# Substitutions in an antibody Fv against a NIPSNAP domain protein

The site on this NIPSNAP domain-containing protein from Gammaproteobacteria mixes nonpolar side chains with lysine and arginine across helices, strands and loops. A binder has to cover the oily surface without stranding the neighbouring charges away from water.

Target: MKQLRIYTLKDKNTAETYFHHHWPKHLISLPKFGIFINNVYLGTDDQASQVIAIVTLPDGCDPHALNQEYMRSEEFKADMEGFDISGIIRVEEISLETTLF

Starting Fv: VH: EVQLVESGGGLVQPGGSLRLSCAASGFEFIFAHIHWVRQSPGKGLEWVARIEVFEEKTRYADSVKGRFTISADTSKNTAYLQMNSLRAEDTAIYYCSRFVVGPDGNDSYWGQGTLVTVSS VL: DIQMTQSPILLSASVGDRVTITCRASQDIDDELAWYQQRTNGSPRLLIYSADNLASGVPSRFSGSRSGTDFTLTISSLQPEDEADYYCQQEYSEVYTFGAGTKVEIK

This is the structural model for those sequences.
């Protein structure tokens, strides 16, 4: 099933750092948890402090429990080395039913 | 909704021990910095300790260093304050709090507090 | 530790009065100062951050300013619900410190 994830960072510079330097590492670590990455976006204008991802989760999983497992993992910890983690203010997870195209 | 709920306060004799809990909900606990702040009856606020949950990094006020230990359990979204060798001057209401720096400005979240009384 | 010297300790004023509370830092803390309100039997509430920025949901009658190491909280027109204790707090160092507090009473 697909999920929209919205990461709100403390400011624009933190969002750019997360998107450009840390999210590429997630492209390797997330698949180890069965999470496929459809796309990742950096917000603009009023959303310049946000990073937005569309992912595909394993069928039958508990999405919140899987995400918590990932965020506690050594893989995620390694991805976030050198990043001030308190700069991630909020993570929103929105389940998506289908696409128009 | 962000919530912080303190528990574990009570009456304890000098030299005794007590563990406070701070149950958190409504935010990503693992990314947070959690603080303990105390307020003595008729006195102001005094910062006690901080934990950076993800980094597992701690800091303490000089008045409690060596006697108090802050910790966190990410599986329970709960922070703790282990208080040992308690003294009369540790009598206070103990708050847990989260300070947030965000794109829409800063904010702070506080629990209701839990009373600790150190008396013979 | 950075000491925060807050004055006055007690302030008694009438509804509609302009009220000023000051806080002096023992060293330069840039603009890294917050103001908190605490009503009787309540938890602290953030009013001002970064010396002069109003926190979310705080009435516009509250304002903050900085001159060097001197910081000021102003209530432009005191309201009955503003009866409370007020604290400054520095966030410049790893060891946070609060001022001793100012009690604001309504005459």
């Amino acid at each position: 099933m697909k999920q929209l994830r919205i990461y709100t960072l403390k400011d624009k510079n933190t969002a750019e750092t997360y998107f450009h330097h840390h999210w590429p590492k997630h492209l390797i670590s997330l698949p180890k948890f069965g999470i496929f990455i459809n796309n990742v976006y950096l917000g603009t204008d009023d959303q310049a402090s946000q990073v937005i991802a569309i992912v595909t989760l394993p069928d039958g999983c508990d999405p919140h429990a899987l995400n918590q497992e990932y965020m506690r993992s050594e893989e995620f910890k390694a991805d976030m080395e050198g990043f001030d983690i308190s700069g991630i203010i909020r993570v929103e997870e929105i389940s998506l039913e289908t696409t128009l195209f | 909704e962000v919530q912080l709920v303190e528990s574990g306060g009570g009456l304890v004799q000098p030299g005794g021990s007590l563990r406070l809990s701070c149950a958190a909900s409504g935010f990503e606990f693992i990314f947070a910095h959690i603080h303990w702040v105390r307020q003595s009856p008729g006195k102001g606020l005094e910062w006690v300790a901080r934990i950076e949950v993800f980094e597992e990094k701690t800091r303490y006020a000089d008045s409690v260093k060596g006697r108090f230990t802050i910790s966190a359990d990410t599986s329970k979204n709960t922070a703790y304050l282990q208080m040992n060798s308690l003294r009369a001057e540790d009598t206070a209401i103990y708050y847990c709090s989260r300070f947030v720096v965000g794109p829409d400005g800063n904010d702070s979240y506080w629990g209701q507090g839990t009373l600790v009384t150190v008396s013979s | 530790d950075i000491q925060m010297t807050q004055s006055p300790i007690l302030l008694s004023a009438s509804v509609g009065d302009r009220v000023t509370i000051t806080c002096r830092a023992s060293q330069d803390i840039d603009d890294e100062l917050a103001w908190y309100q605490q009503r009787t039997n309540g938890s602290p509430r953030l009013l001002i951050y970064s010396a002069d920025n109003l926190a979310s949901g705080v009435p516009s009658r509250f304002s903050g300013s900085r001159s060097g190491t001197d910081f000021t909280l102003t209530i432009s027109s005191l309201q009955p619900e503003d009866e409370a204790d007020y604290y400054c707090q520095q966030e410049y160092s790893e060891v946070y410190t609060f001022g001793a507090g100012t009690k604001v009473e309504i005459k």

All structures and outcomes are computed, with effects inferred by comparing predicted interfaces, and none is measured. Binder residues are marked HC (heavy chain) or LC (light chain), and numbering is sequential along each chain. Each mutant is compared with the template, the best design up to that point.

## HC I to Y at position 30

The mutant with I to Y at HC position 30, in CDR-H1, is predicted to bind better and becomes the template. Isoleucine rests against target R72, whereas tyrosine meets target M71. Contact between the ring and methionine may outweigh the accompanying loss of a hydrogen bond from HC E28 to target Q68.

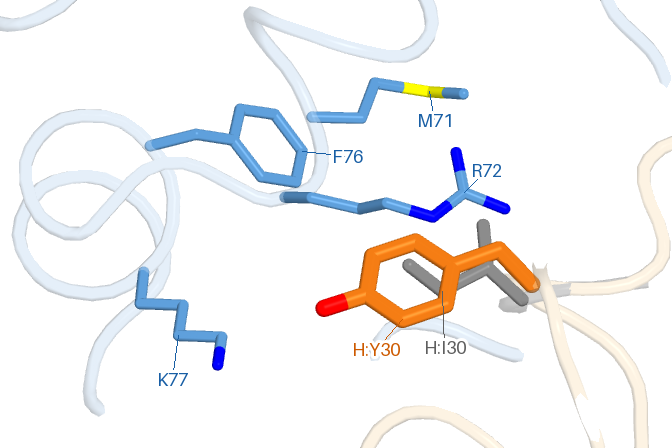
HC I to Y at position 30 near target M71 and R72, with the old side chain gray, the new one orange and target residues blue. Only one of the repeated predictions is pictured each time, with dashes for its possible hydrogen bonds; some don't hold up in repeat predictions, and the text doesn't count them.

## HC F to N at position 54

Following F to N at HC position 54, predicted binding is far weaker. This CDR-H2 phenylalanine lies against target F76, K77, M80 and I85, and the mutant cannot be placed reliably. A small polar amide is probably a poor cover for this largely nonpolar patch.

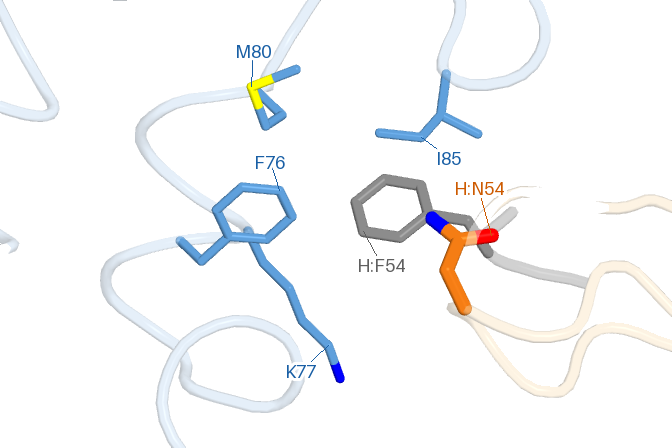
HC F to N at position 54, with target F76, K77, M80 and I85.

## HC H to Y at position 33

H to Y at HC position 33, in CDR-H1, is a large setback for predicted binding. Histidine sits against target S86, while the mutant has no dependable binding geometry. The longer tyrosine may not fit.

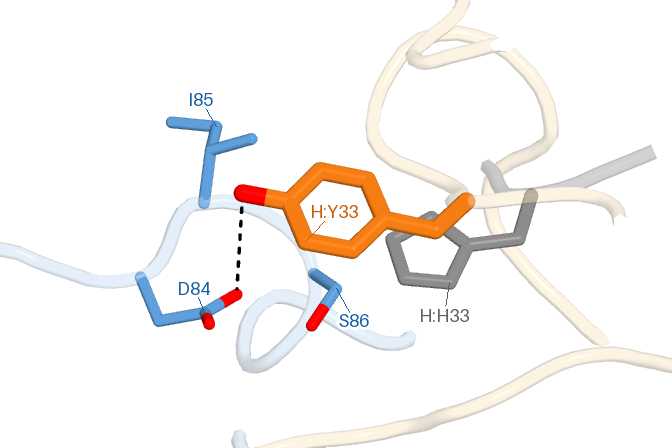
HC H to Y at position 33, with target D84, I85 and S86.

## HC F to W at position 54, V to M at 101, G to M at 102 and P to I at 103

Predicted binding after these four substitutions is far weaker. All add bulk, at the CDR-H2 contact with target F76 and in CDR-H3, where HC V101 and G102 graze target K10 and I89, and HC P103 meets target T8, K10 and S49. No reliable complex emerges, and no single substitution can be blamed.

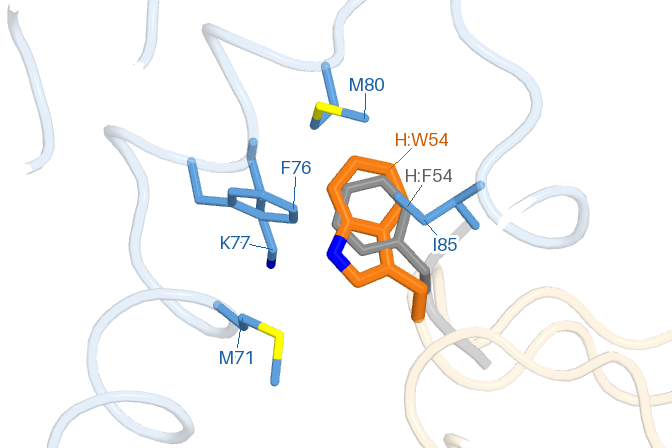
HC F to W at position 54, with target F76, K77, M80 and I85.

## HC F to I at position 54

F to I at HC position 54 makes predicted binding far weaker and leaves the placement uncertain. Since isoleucine is also nonpolar, the patch around target F76 seems to need the reach and flat face of a ring.

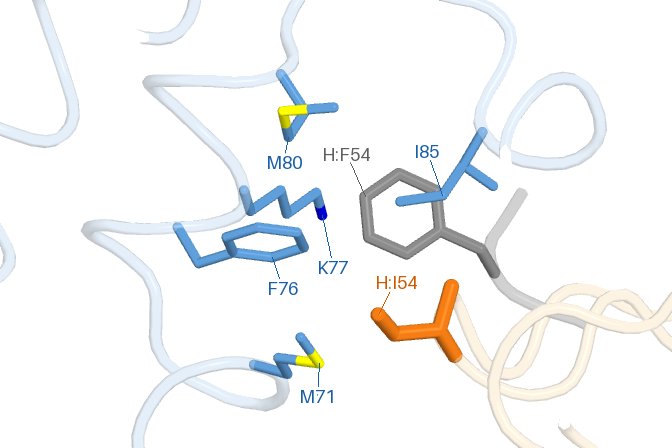
HC F to I at position 54, with target F76, K77, M80 and I85.

## HC F to I at position 31

With F to I at HC position 31, predicted binding drops sharply and no credible complex forms. This CDR-H1 phenylalanine nestles among target M71, F76, I85, I88 and V91, a cluster that a shorter, branched side chain probably cannot span.

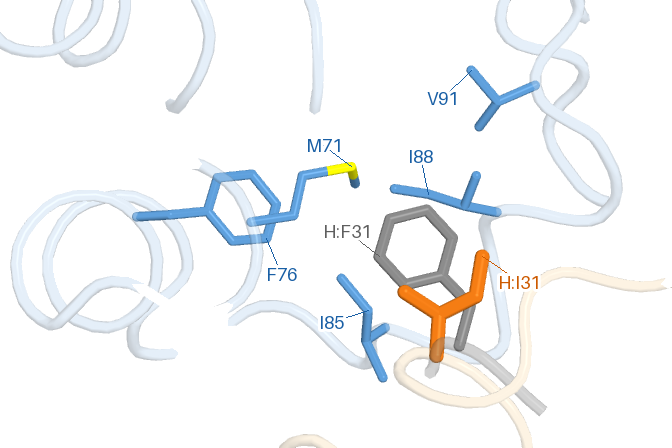
HC F to I at position 31, with target M71, F76, I85, I88 and V91.

## HC Y to F at position 30

The mutant with Y to F at HC position 30 is discarded, with far weaker predicted binding and an uncertain placement. Only the hydroxyl is removed, so a ring here may need a polar group. The tyrosine's contact with target M71 does not explain so large a loss, especially as isoleucine is tolerated.

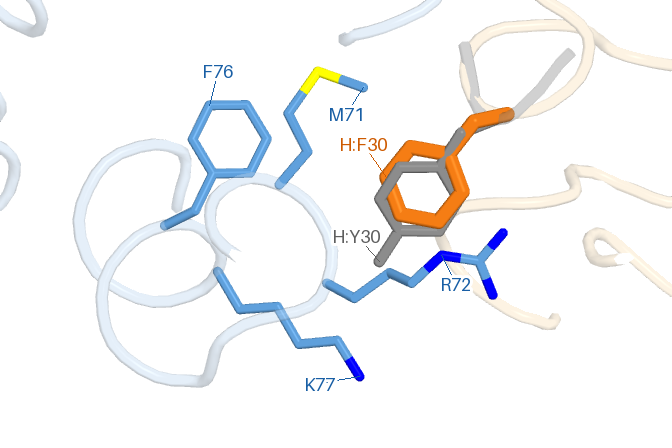
HC Y to F at position 30, with target M71 and R72.

## HC E to D at position 28

Following E to D at HC position 28, in CDR-H1, the target is expected to be bound less well. Glutamate brushes target M71, but the shorter aspartate makes no consistent contact. Elsewhere, HC E56 gains a salt bridge to target K77 and HC P103 leaves target S49.

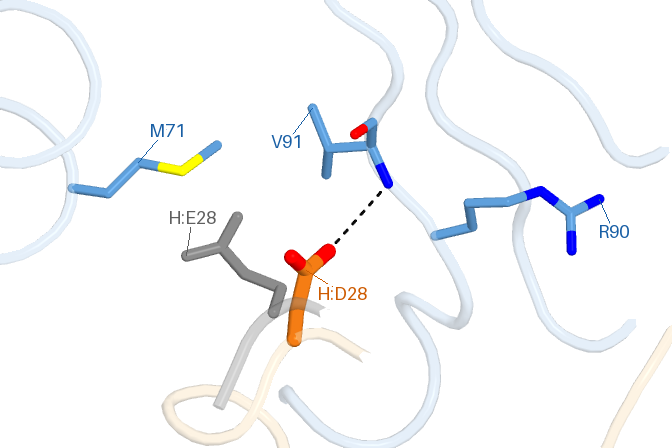
HC E to D at position 28, with target M71, R90 and V91.

## HC Y to G at position 30, F to W at 31, F to Y at 54 and V to R at 100

Together, these substitutions are a large setback for predicted binding, with no reliable placement. They alter the rings facing target M71 and F76 and put a charge where HC V100 meets target I89. Their individual effects cannot be separated.

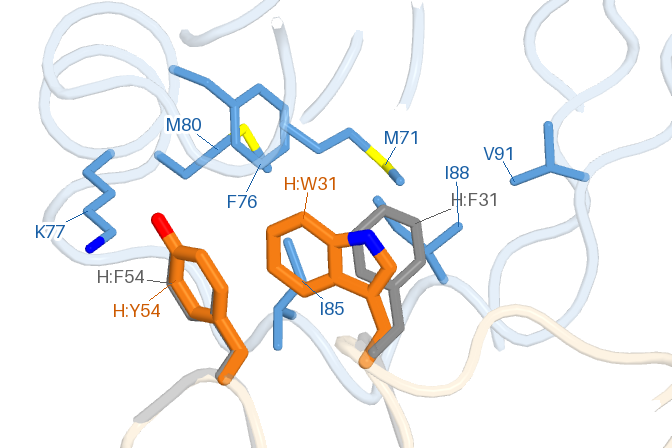
HC F to W at position 31 and F to Y at position 54, overlaid on the earlier design's pose, with target M71, F76 and I85.

## HC D to F at position 107

Predicted binding after D to F at HC position 107 is stronger, and this mutant becomes the template. Neither residue at this CDR-H3 position touches the target consistently, so contacts do not explain the gain. An effect on loop shape is possible.

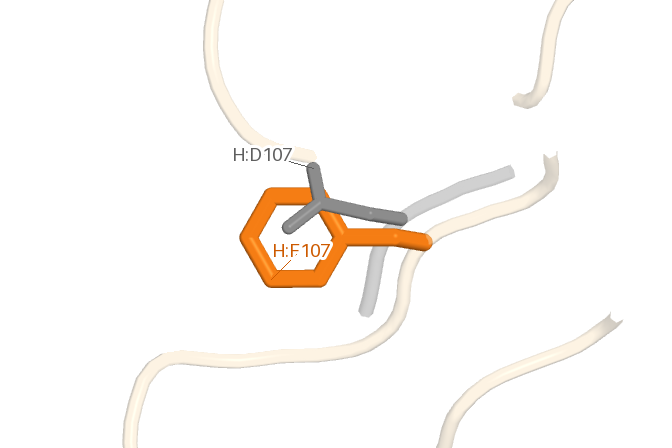
HC D to F at position 107, with no target residue close enough to draw.

## HC V to W at position 101

V to W at HC position 101 makes predicted binding far weaker. Valine grazes target K10 and I89, tryptophan only K10. HC P103 loses target K10 and S49, suggesting that the bulky ring displaces CDR-H3, although HC E56 gains a salt bridge to target K77.

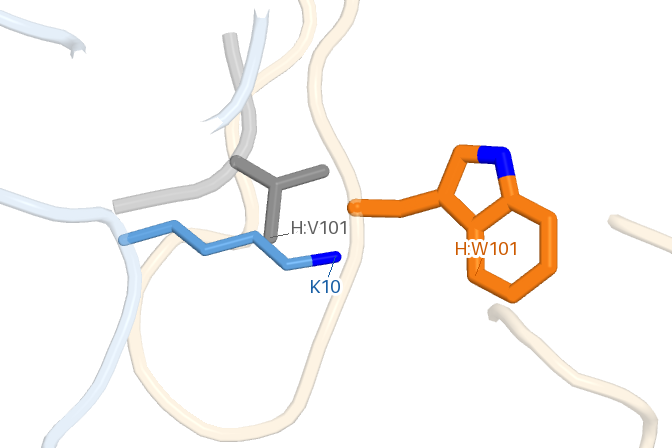
HC V to W at position 101, with target K10.

## HC S to N at position 108

With S to N at HC position 108, predicted binding goes down. Neither residue holds a target contact, so the effect is probably indirect, through CDR-H3. HC P103 trades target K10 and S49 for D11, while HC V100 reaches target K10 and HC F107 reaches target I89.

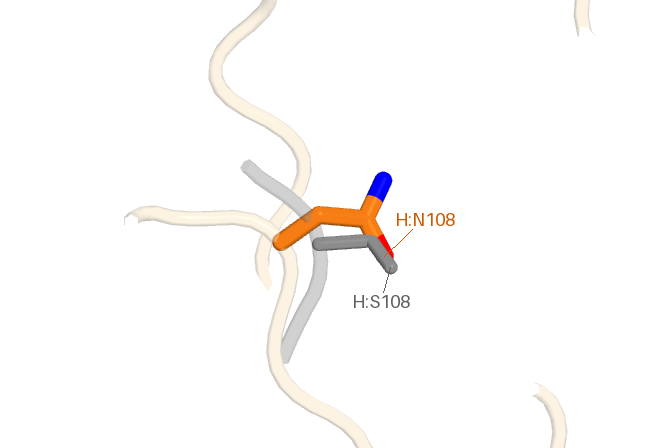
HC S to N at position 108, with the old binder overlaid on the new pose and no target residue close enough to draw.

## HC G to E at position 102

The mutant with G to E at HC position 102 is dropped, with far weaker predicted binding. Glycine only skims target K10 and I89, whereas glutamate lies against I89 and forms a salt bridge with target R90. These apparently favorable contacts do not explain the loss, which may reflect loop strain or partial burial of the charge.

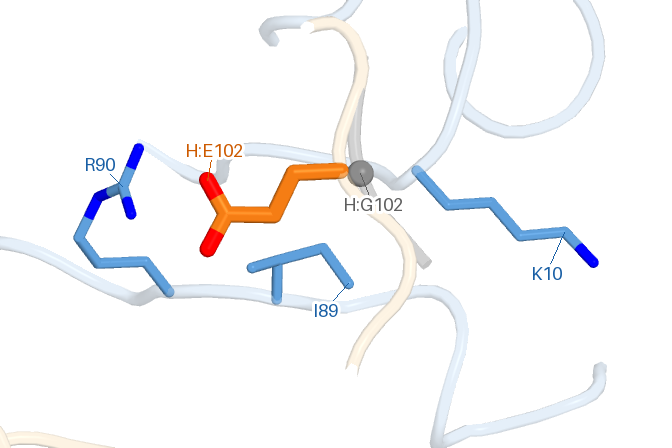
HC G to E at position 102, with target K10, I89 and R90.

## HC G to S at position 102

Following G to S at HC position 102, predicted binding is weaker. Serine rests against target K10 and hydrogen-bonds to its backbone. HC F107 gains target I89, but HC P103 moves from target K10 and S49 to D11, a rearrangement that may cost more than the new bond returns.

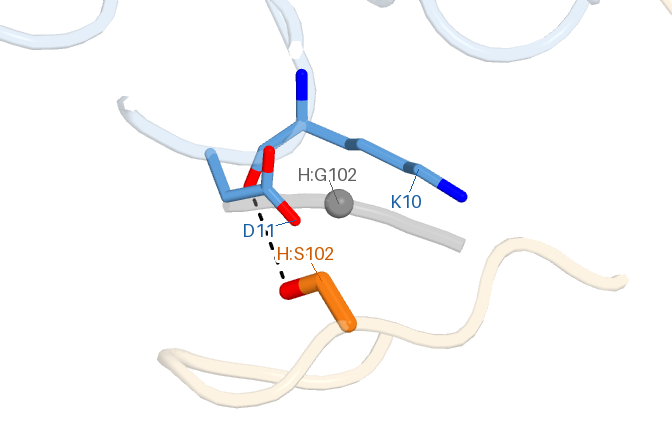
HC G to S at position 102, with target K10 and D11 and the old binder overlaid on the new pose.

## HC Y to H at position 30

Y to H at HC position 30 is a setback for predicted binding. In this template tyrosine lies against target R72, as does histidine. The smaller polar ring may cover the helix less fully.

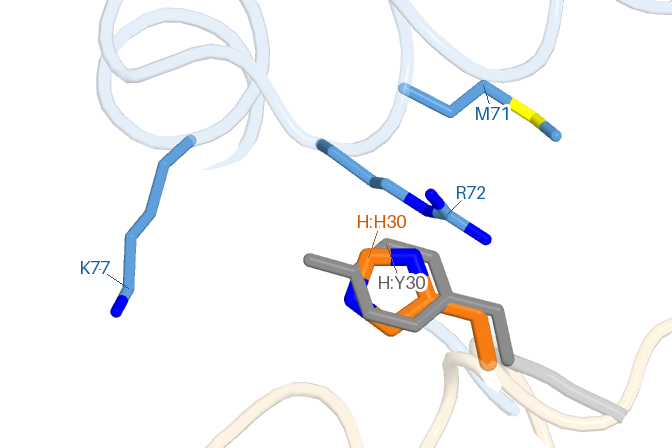
HC Y to H at position 30, with target M71, R72 and K77.

## HC R to W at position 98, G to S at 102 and S to N at 108, with LC D to S at position 52

Predicted binding after these four substitutions is far stronger, and the mutant becomes the template. In CDR-H3, HC W98 lies against target I89, which arginine only grazes, and HC S102 again bonds to the backbone of target K10. Positions HC 108 and LC 52 (CDR-L2) make no consistent target contact before or after.

The binder also shifts. HC E28 gains a backbone-to-backbone hydrogen bond with target I89 and contact with V91, and the HC Y30 side chain bonds to the backbone of target M71. HC E55 escapes the like charge of target D84, while HC P103 leaves target K10 and S49. Tryptophan plausibly suits I89 better than arginine does, but the gain belongs to the combination, in which HC S102 and N108 are each unfavorable alone.

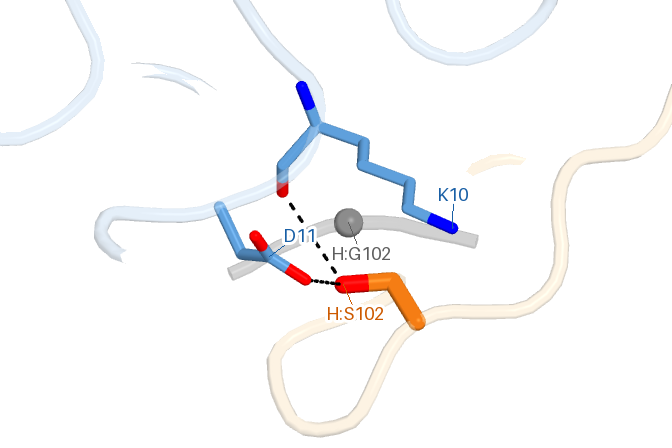
HC G to S at position 102, with target K10 and D11 and the old binder overlaid on the new pose.

## The resulting design

This last mutant is the best overall, with a confidently modelled interface and far stronger predicted binding than the start. It carries HC Y30, W98, S102, F107 and N108, and LC S52.

Final Fv: VH: EVQLVESGGGLVQPGGSLRLSCAASGFEFYFAHIHWVRQSPGKGLEWVARIEVFEEKTRYADSVKGRFTISADTSKNTAYLQMNSLRAEDTAIYYCSWFVVSPDGNFNYWGQGTLVTVSS VL: DIQMTQSPILLSASVGDRVTITCRASQDIDDELAWYQQRTNGSPRLLIYSASNLASGVPSRFSGSRSGTDFTLTISSLQPEDEADYYCQQEYSEVYTFGAGTKVEIK

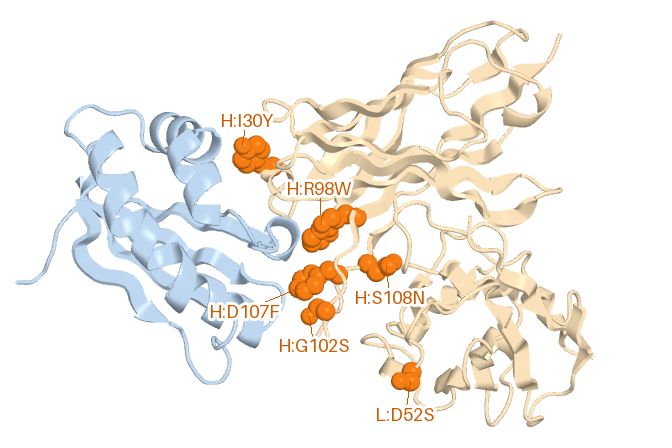
The final complex, with the target pale blue, the binder pale orange and side chains that differ from the start as orange spheres.

## What the predictions favor

The predictions favor phenylalanines at HC 31 and 54, covering the nonpolar surface around target F76 and I85. Beside them, tyrosine at HC 30 offers both a ring and a hydrogen bond to the helix bearing target M71 and R72, and histidine at HC 33 fits against target S86.

In the best model, HC W98, V100 and F107 cover target I89, while HC E28, V101 and S102 make hydrogen bonds with target I89 or K10. HC E56 pairs with target K77, and framework HC T74 bonds to target R72.

The predictions disfavor removing the rings at HC 31 or 54, phenylalanine or histidine at HC 30, tyrosine at HC 33, aspartate at HC 28, tryptophan at HC 101 and glutamate at HC 102. They support HC S102 and N108 only within the final combination, and a new salt bridge or hydrogen bond does not by itself ensure better predicted binding.